Designing a nanobody against a Flavobacteriales arsenate reductase

The target was an arsenate reductase from Flavobacteriales, or possibly one domain of it. The site spanned a largely nonpolar helical surface and a strand at the end of the chain.

Target sequence: MHYNQNELVLLYNSERAKDRKTLAYALTVTSKINRQDLNAVRLSDTMLVMMLDRLGMDCKSLLNKADPYYQTYIRGKEMEPGDWYSVVKHRPSLLRAPVALYRGKAIVCETPTDVYKIAGNPVVI

Starting nanobody: QVQLVESGGGLVQAGDSLRLSCAASGLTISDYIMGWFRQAPGREREFVASIDSGGSTPYGTDSVKGRFAISRDNAKNTMYLQMNSLKPEDTAVYYCAAIDAEGPYDPKVYWGQGTQVTVSS

Backbone model:
Amino acid sequence: MHYNQNELVLLYNSERAKDRKTLAYALTVTSKINRQDLNAVRLSDTMLVMMLDRLGMDCKSLLNKADPYYQTYIRGKEMEPGDWYSVVKHRPSLLRAPVALYRGKAIVCETPTDVYKIAGNPVVI
Amino acid sequence: QVQLVESGGGLVQAGDSLRLSCAASGLTISDYIMGWFRQAPGREREFVASIDSGGSTPYGTDSVKGRFAISRDNAKNTMYLQMNSLKPEDTAVYYCAAIDAEGPYDPKVYWGQGTQVTVSS
Repeated sequence: MHYNQNELVLLYNSERAKDRKTLAYALTVTSKINRQDLNAVRLSDTMLVMMLDRLGMDCKSLLNKADPYYQTYIRGKEMEPGDWYSVVKHRPSLLRAPVALYRGKAIVCETPTDVYKIAGNPVVI
Repeated sequence: QVQLVESGGGLVQAGDSLRLSCAASGLTISDYIMGWFRQAPGREREFVASIDSGGSTPYGTDSVKGRFAISRDNAKNTMYLQMNSLKPEDTAVYYCAAIDAEGPYDPKVYWGQGTQVTVSS
């Protein structure tokens, strides 16, 4: 995966309706979308570190607790940061998604309209 | 065949109002996320305002709050942008877009051809 600050990068799970809807809302922010399907993406340690830093989160916090793999193998465990990166790189679909990255900002989109927060100061008008 | 046609642009003075229209054919606008974008010379196209398929809460860039309002008339299959208290920095080509968010795999975007808005000081 490569990163261009002039594009909105959206990490999303193409199998989830919420994530596909968030992608559609992201197109109202900019036409320059770099969509990265978590079912096919290859993440690097560098990308993960940058993303976590911009989110202000640790790696375990960015994992989807509702995922059956999380419940079976992750819950209750503590690891060094590099071990967490290995887990995520082998199973990117574990990430809480969607995650939007744009012009030095990153957010986790809990709802599809949260993507508006990545591009300046969206407000109700 | 889907078509979006913007109209209502023109040359106005600072402080004036304009109402832009986006007439749609080949789709039903209430099924789509509808949005307005603008592009000034030498700048990237930027988001102005949008209204989702549910028609509930319109969003827009903060520089237009209190001045612009987005709405739609489903009976006429037309979206509007009411622009009040226009400023020279609002000068741009304004585009409407319809975004199909309900497809199972890829959203699809339909774009209008644009209408020029020029605000002289």

All structures and changes in binding described here came from computation, not experiment. Residues are numbered sequentially along each chain, without an antibody numbering scheme.

At the start, the nanobody's Ile33, Ile99, Pro107 and Val109 covered the target helix around Ala24, while its Pro58, Gly60 and Asp62 made backbone hydrogen bonds along the target's tail. Each variant was built from, and compared with, the best design so far, called the working design.

1. Changing Ile33 to His in CDR1 was predicted to strengthen binding. Isoleucine had rested against the target's Ala24 and Tyr25. Histidine kept the Tyr25 contact and added a hydrogen bond to it, which probably outweighed the loss of Ala24 and of a contact between binder Pro107 and target Leu27. His33 joined the working design.

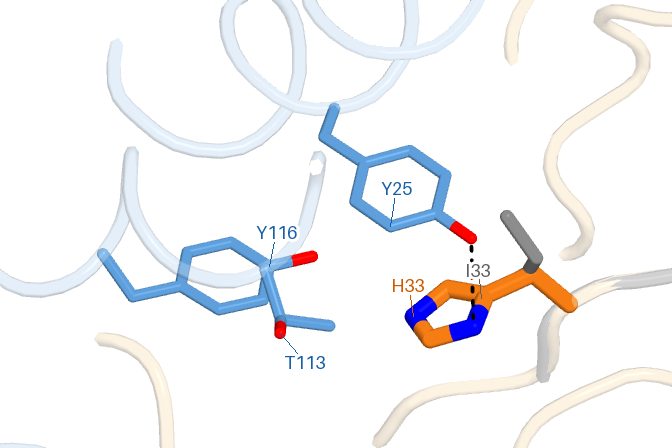
Ile33 to His, with the old side chain in gray, the new one in orange, and target Tyr25, Thr113 and Tyr116 in blue. These views use one predicted model apiece and draw its polar contacts as dashes; the description keeps to bonds found in a majority of the models.

2. With Pro107 to Arg in CDR3, the variant was expected to be a far weaker binder. Proline had lain against the target's Leu23 and Ala24, and with arginine the complex could not be modelled reliably. A long, charged side chain probably suited this nonpolar spot poorly, so proline stayed.

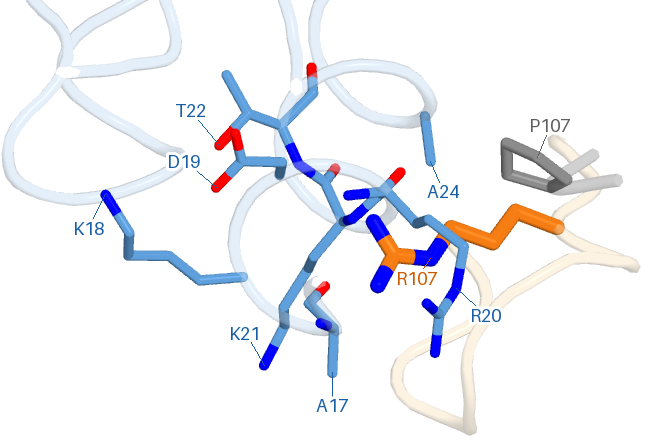
Pro107 to Arg, overlaid on the earlier pose near target Arg20, Lys21 and Ala24.

3. A variant pairing Pro58 to Thr in CDR2 with Pro104 to Ser in CDR3 outperformed the working design in silico. Position 58 traded its backbone hydrogen bond with target Ile125 for contact with Thr113, and the binder's Thr57 and Tyr59 lost their packing. Ser104 grazed target Arg20, where proline had made no steady contact, and binder Gly103 gained a backbone hydrogen bond to that arginine. A more flexible CDR3 may have helped, but neither edit was tested alone. Both were carried forward.

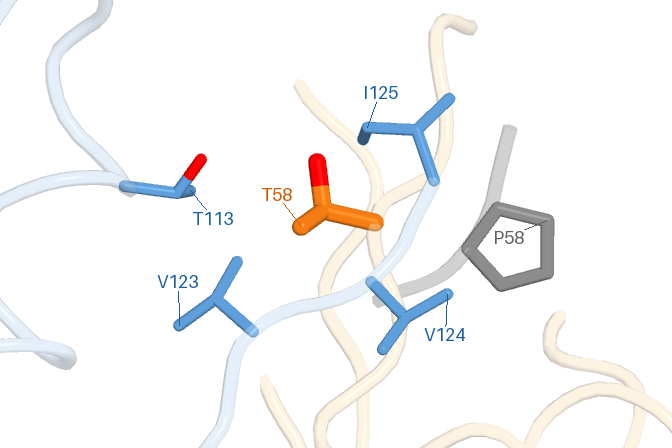
Pro58 to Thr beside target Thr113, Val123, Val124 and Ile125.

4. Three CDR2 edits, Ser50 to Asn, Thr58 to Pro and Tyr59 to Ile, were together expected to make a stronger binder. Serine had only brushed target Tyr25 and Thr113, whereas the longer asparagine packed against Tyr25 and hydrogen-bonded to it. Pro58 recovered the backbone bond to target Ile125, and Ile59 settled against target Thr113 and Val123, where tyrosine had lost its hold. Binder Asp62 also gained hydrogen bonds to target Asn121. The credit could not be divided, and all three edits entered the working design.

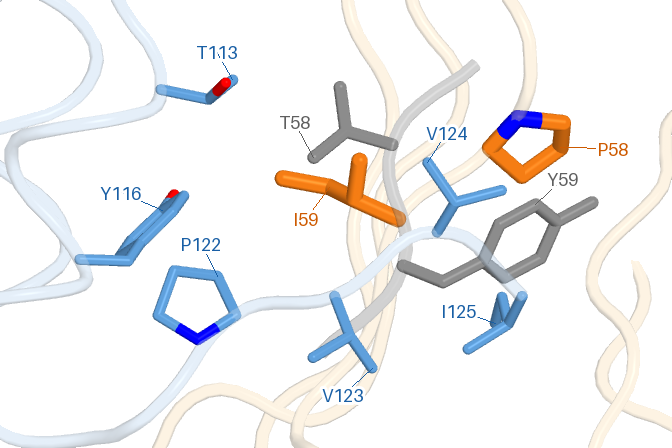
Tyr59 to Ile and Thr58 to Pro, with target Thr113, Tyr116 and Pro122 through Ile125.

5. Combining Gly103 to Leu with Tyr105 to Gly in CDR3 was predicted to weaken binding. Both positions let go of target Arg20, which glycine had held by a backbone hydrogen bond and tyrosine by packing. His33 also lost its hydrogen bond to target Tyr25. New contacts with target Lys21, including a salt bridge from binder Asp52, apparently did not compensate, and the edits were dropped.

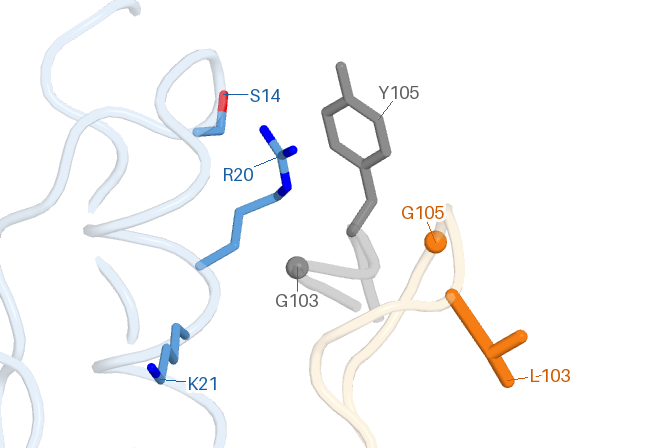
Gly103 to Leu and Tyr105 to Gly near target Ser14, Arg20 and Lys21.

6. The variant carrying Gly103 to Asn and Pro107 to Gly underperformed in silico. Asn103 merely skimmed target Arg20, without the earlier hydrogen bond. Pro107 had by now been touching target Leu23, Ala24 and Leu27, and glycine, lacking a side chain, held none of them. Either loss could have mattered, and neither edit was kept.

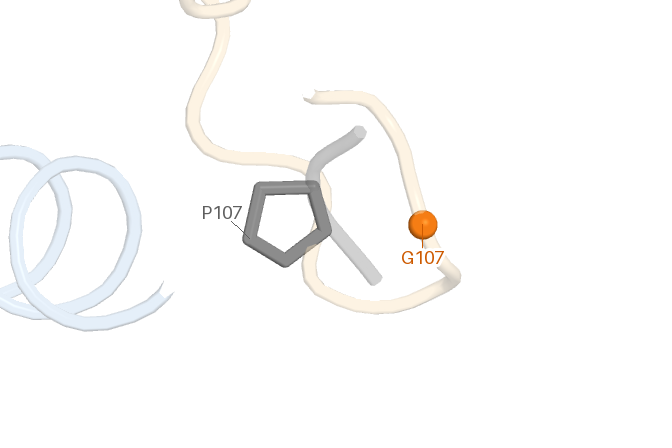
Pro107 to Gly, with no target residue near enough to be drawn.

7. His33 to Ile together with Pro58 to Tyr was predicted to weaken binding greatly. Isoleucine touched target Lys21 and Tyr25 but could not supply histidine's hydrogen bond. Tyr58 met target Thr113 instead of pairing with Ile125, while the binder's Ile59 lost its packing and Gly60 its backbone bond to target Val123. Both parts of the site seemed to suffer, and the variant was set aside.

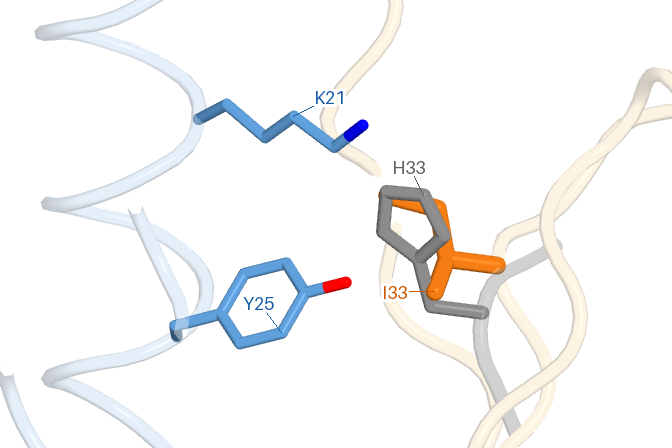
His33 to Ile beside target Lys21 and Tyr25.

8. Asp106 to Tyr in CDR3 left predicted binding about the same. A salt bridge with target Arg35 gave way to packing against the same residue. Aromatic rings can lie favorably against arginine, so one interaction may have replaced the other. The working design retained Asp106.

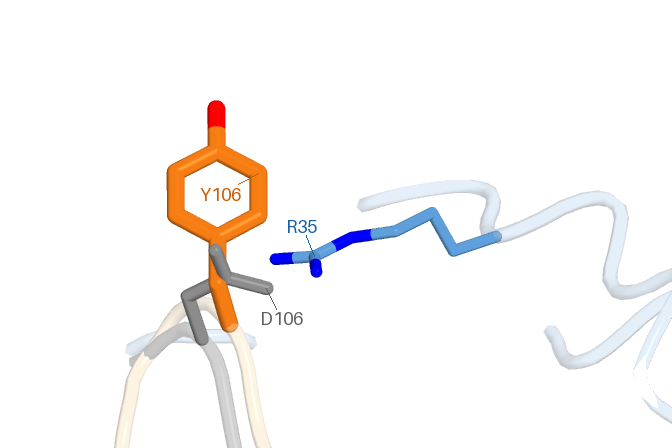
Asp106 to Tyr next to target Arg35.

9. With Ile99 to Asp and Tyr105 to Leu in CDR3, the nanobody was expected to be a much weaker binder. Ile99 had covered target Ala24, Tyr25 and Thr28, and Tyr105 had leaned on target Arg20. The variant had no dependable binding arrangement and was discarded. Burying a charge against the helix was a plausible cause, though the leucine may have contributed.

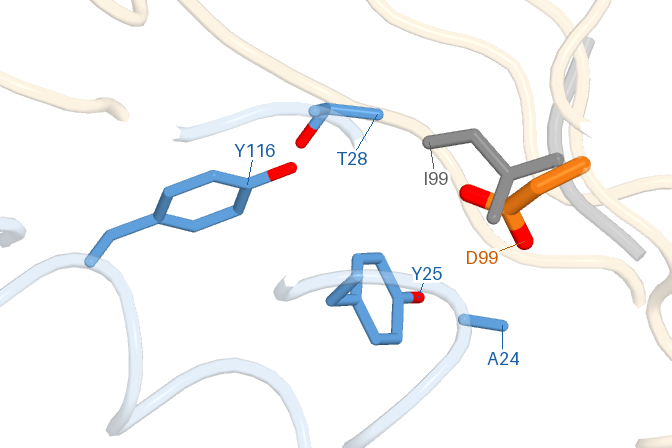
Ile99 to Asp, overlaid on the earlier pose with target Ala24, Tyr25, Thr28 and Tyr116.

10. On its own, Ile59 to Thr in CDR2 underperformed in silico. Threonine touched target Pro122 in place of Thr113 and Val123, and the hydrogen bond from His33 to target Tyr25 disappeared. The smaller, more polar side chain probably filled the space between helix and strand less well. Ile59 remained.

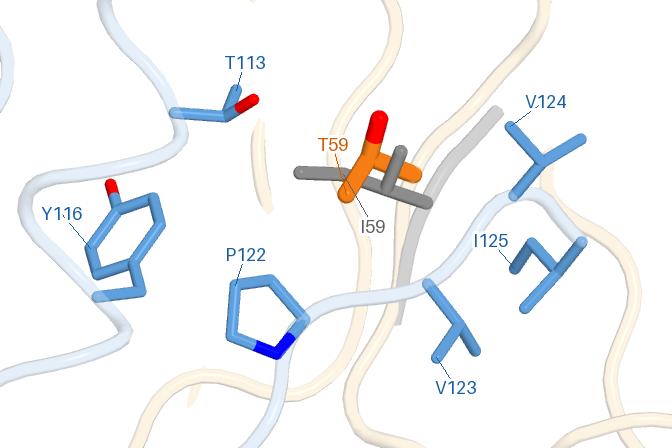
Ile59 to Thr among target Thr113, Tyr116, Pro122 and Val123.

11. Pro107 to Gln was predicted to weaken binding. Proline's packing against target Leu23, Ala24 and Leu27 became glancing contact with those residues, Arg20 and Arg35. The binder also lost Asp106's salt bridge and His33's hydrogen bond. As with arginine, the result suggested that this spot preferred proline's compact, rigid ring, which was retained.

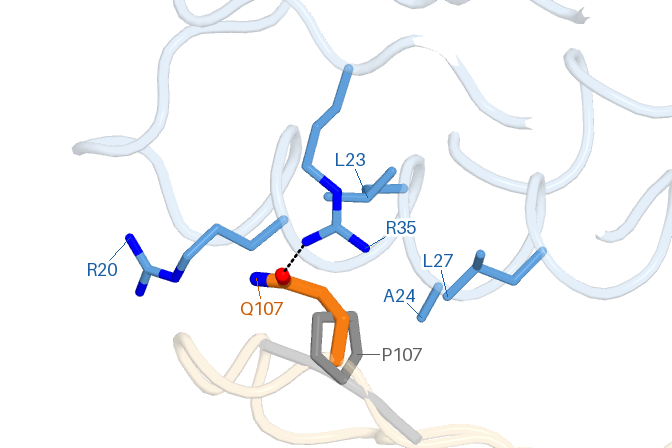
Pro107 to Gln with target Arg20, Leu23, Ala24, Leu27 and Arg35.

12. A variant with one edit in each CDR, His33 to Phe, Pro58 to Met and Asp100 to Phe, underperformed by a wide margin in silico. Phe100 lay against target Arg20, Lys21 and Ala24, where aspartate had scarcely reached Ala24, but the nanobody shifted on its target. Phe33 left target Tyr25 for Lys21, Met58 left target Ile125 for Thr113, and the binder's Asn50 and Ile59 lost packing. The added bulk may have displaced more useful interactions, and none of the edits was kept.

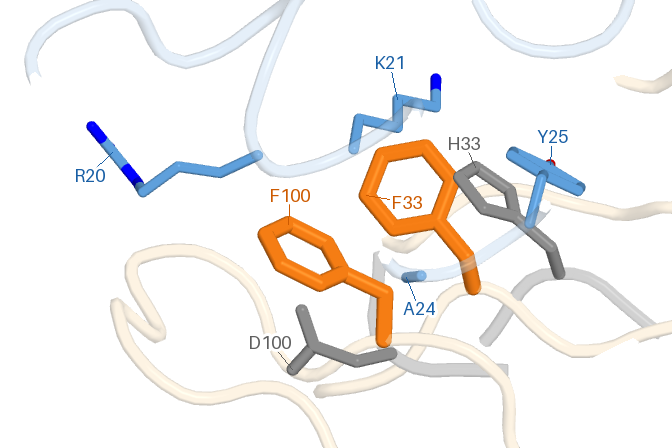
Asp100 to Phe and His33 to Phe near target Arg20, Lys21, Ala24 and Tyr25.

13. His33 to Phe, this time with Gly103 to Asp, was expected to give a weaker binder. Phenylalanine touched target Lys21 and Tyr25 without a hydrogen bond, and binder Asn50 stopped packing against that tyrosine. Asp103 made only faint contact with target Ala17 and Arg20, losing glycine's backbone bond. A new backbone hydrogen bond between binder Tyr105 and target Arg35 apparently fell short of making up for this, so the working design stood.

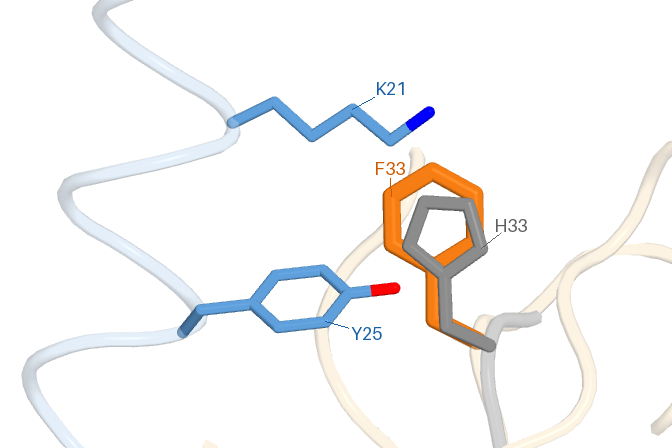
His33 to Phe beside target Lys21 and Tyr25.

14. Together, Ile59 to Lys, Ile99 to Thr and Asp106 to Pro were predicted to weaken binding sharply. Lys59 kept target Val123 but lost Thr113, Thr99 kept target Tyr25 but lost Ala24 and Thr28, and Pro106 could not form the salt bridge to target Arg35. Since that bridge had been replaceable in variant 8, reduced nonpolar packing seemed the likelier cause, although proline could also have strained the loop. The edits were dropped.

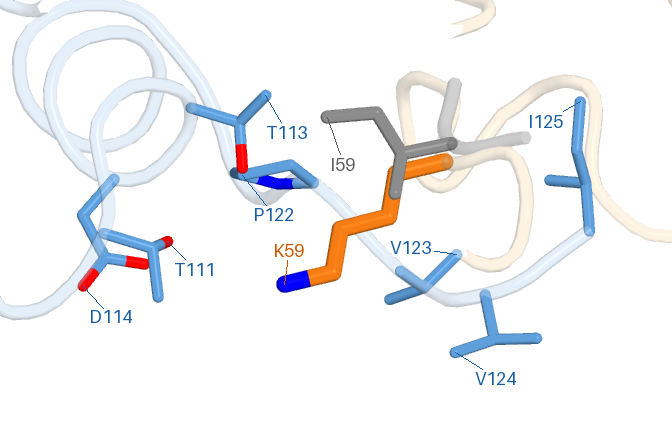
Ile59 to Lys with target Thr113, Asp114 and Pro122 through Ile125.

15. The combination of Ile59 to Phe, Asp100 to Ile and Pro107 to Asp was expected to be a far weaker binder. Phe59 preserved contact with target Thr113 and Val123 and added Val124, while Ile100 lost aspartate's light touch on target Ala24. Asp107 held only target Leu27 of proline's three partners, and His33 lost its hydrogen bond. A charge on the nonpolar patch may have been costly, but its effect was not isolated. Nothing was carried forward.

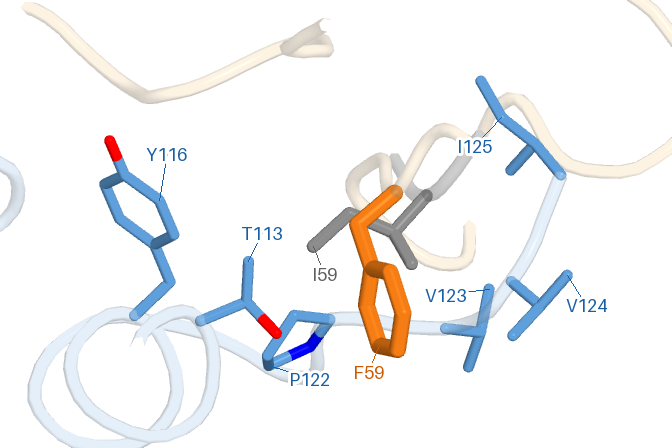
Ile59 to Phe near target Thr113, Tyr116, Val123 and Val124.

16. Returning Ile59 to Tyr underperformed the working design in silico. Tyrosine lay against target Val123 and Val124 but missed Thr113, and His33 again lost its hydrogen bond to target Tyr25. This single reversal indicated that isoleucine had contributed to the gain in variant 4, and it stayed.

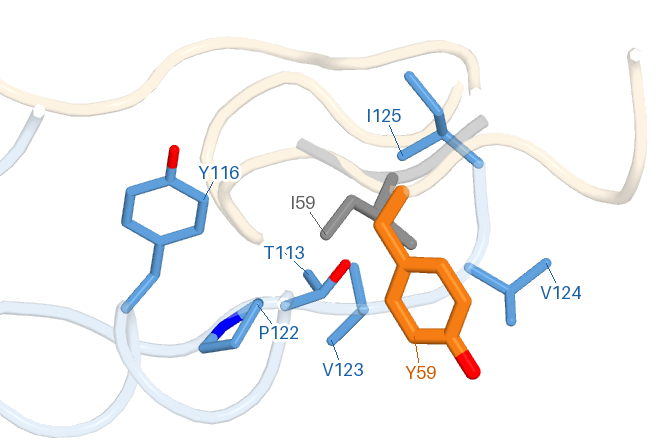
Ile59 to Tyr beside target Thr113, Tyr116, Val123 and Val124.

The best design overall was variant 4, which was expected to be a far stronger binder than the starting nanobody and had a confidently modelled interface. Its net edits were Ile33 to His, Ser50 to Asn, Tyr59 to Ile and Pro104 to Ser.

Final nanobody: QVQLVESGGGLVQAGDSLRLSCAASGLTISDYHMGWFRQAPGREREFVANIDSGGSTPIGTDSVKGRFAISRDNAKNTMYLQMNSLKPEDTAVYYCAAIDAEGSYDPKVYWGQGTQVTVSS

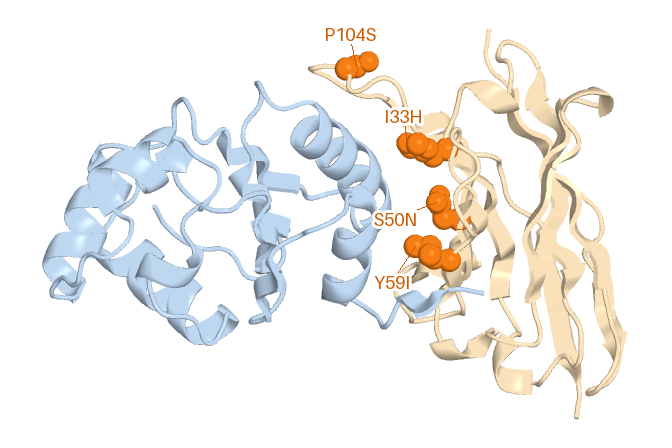
The final complex, with the target in pale blue, the nanobody in pale orange and the side chains that differ from the start as orange spheres.

The predictions favored a binder that held both the target's helical face and its terminal strand. On the helix, that meant nonpolar side chains at binder positions 99 and 107, here isoleucine and proline, with His33 and Asn50 both packing against target Tyr25 and hydrogen-bonding to it. Along the tail, it meant backbone pairing through the binder's Pro58, Gly60 and Asp62, with the branched, nonpolar Ile59 bridging target Thr113 and Val123. Binder Gly103 and Tyr105 held target Arg20, while position 106 accepted either aspartate or tyrosine against target Arg35.

The predictions disfavored arginine or glutamine at binder position 107 and threonine or tyrosine at 59. With less certainty, because the edits came in groups, they also argued against polar residues at 99, replacing Gly103, bulky residues at 58, and side chains at 33 that cannot form a hydrogen bond.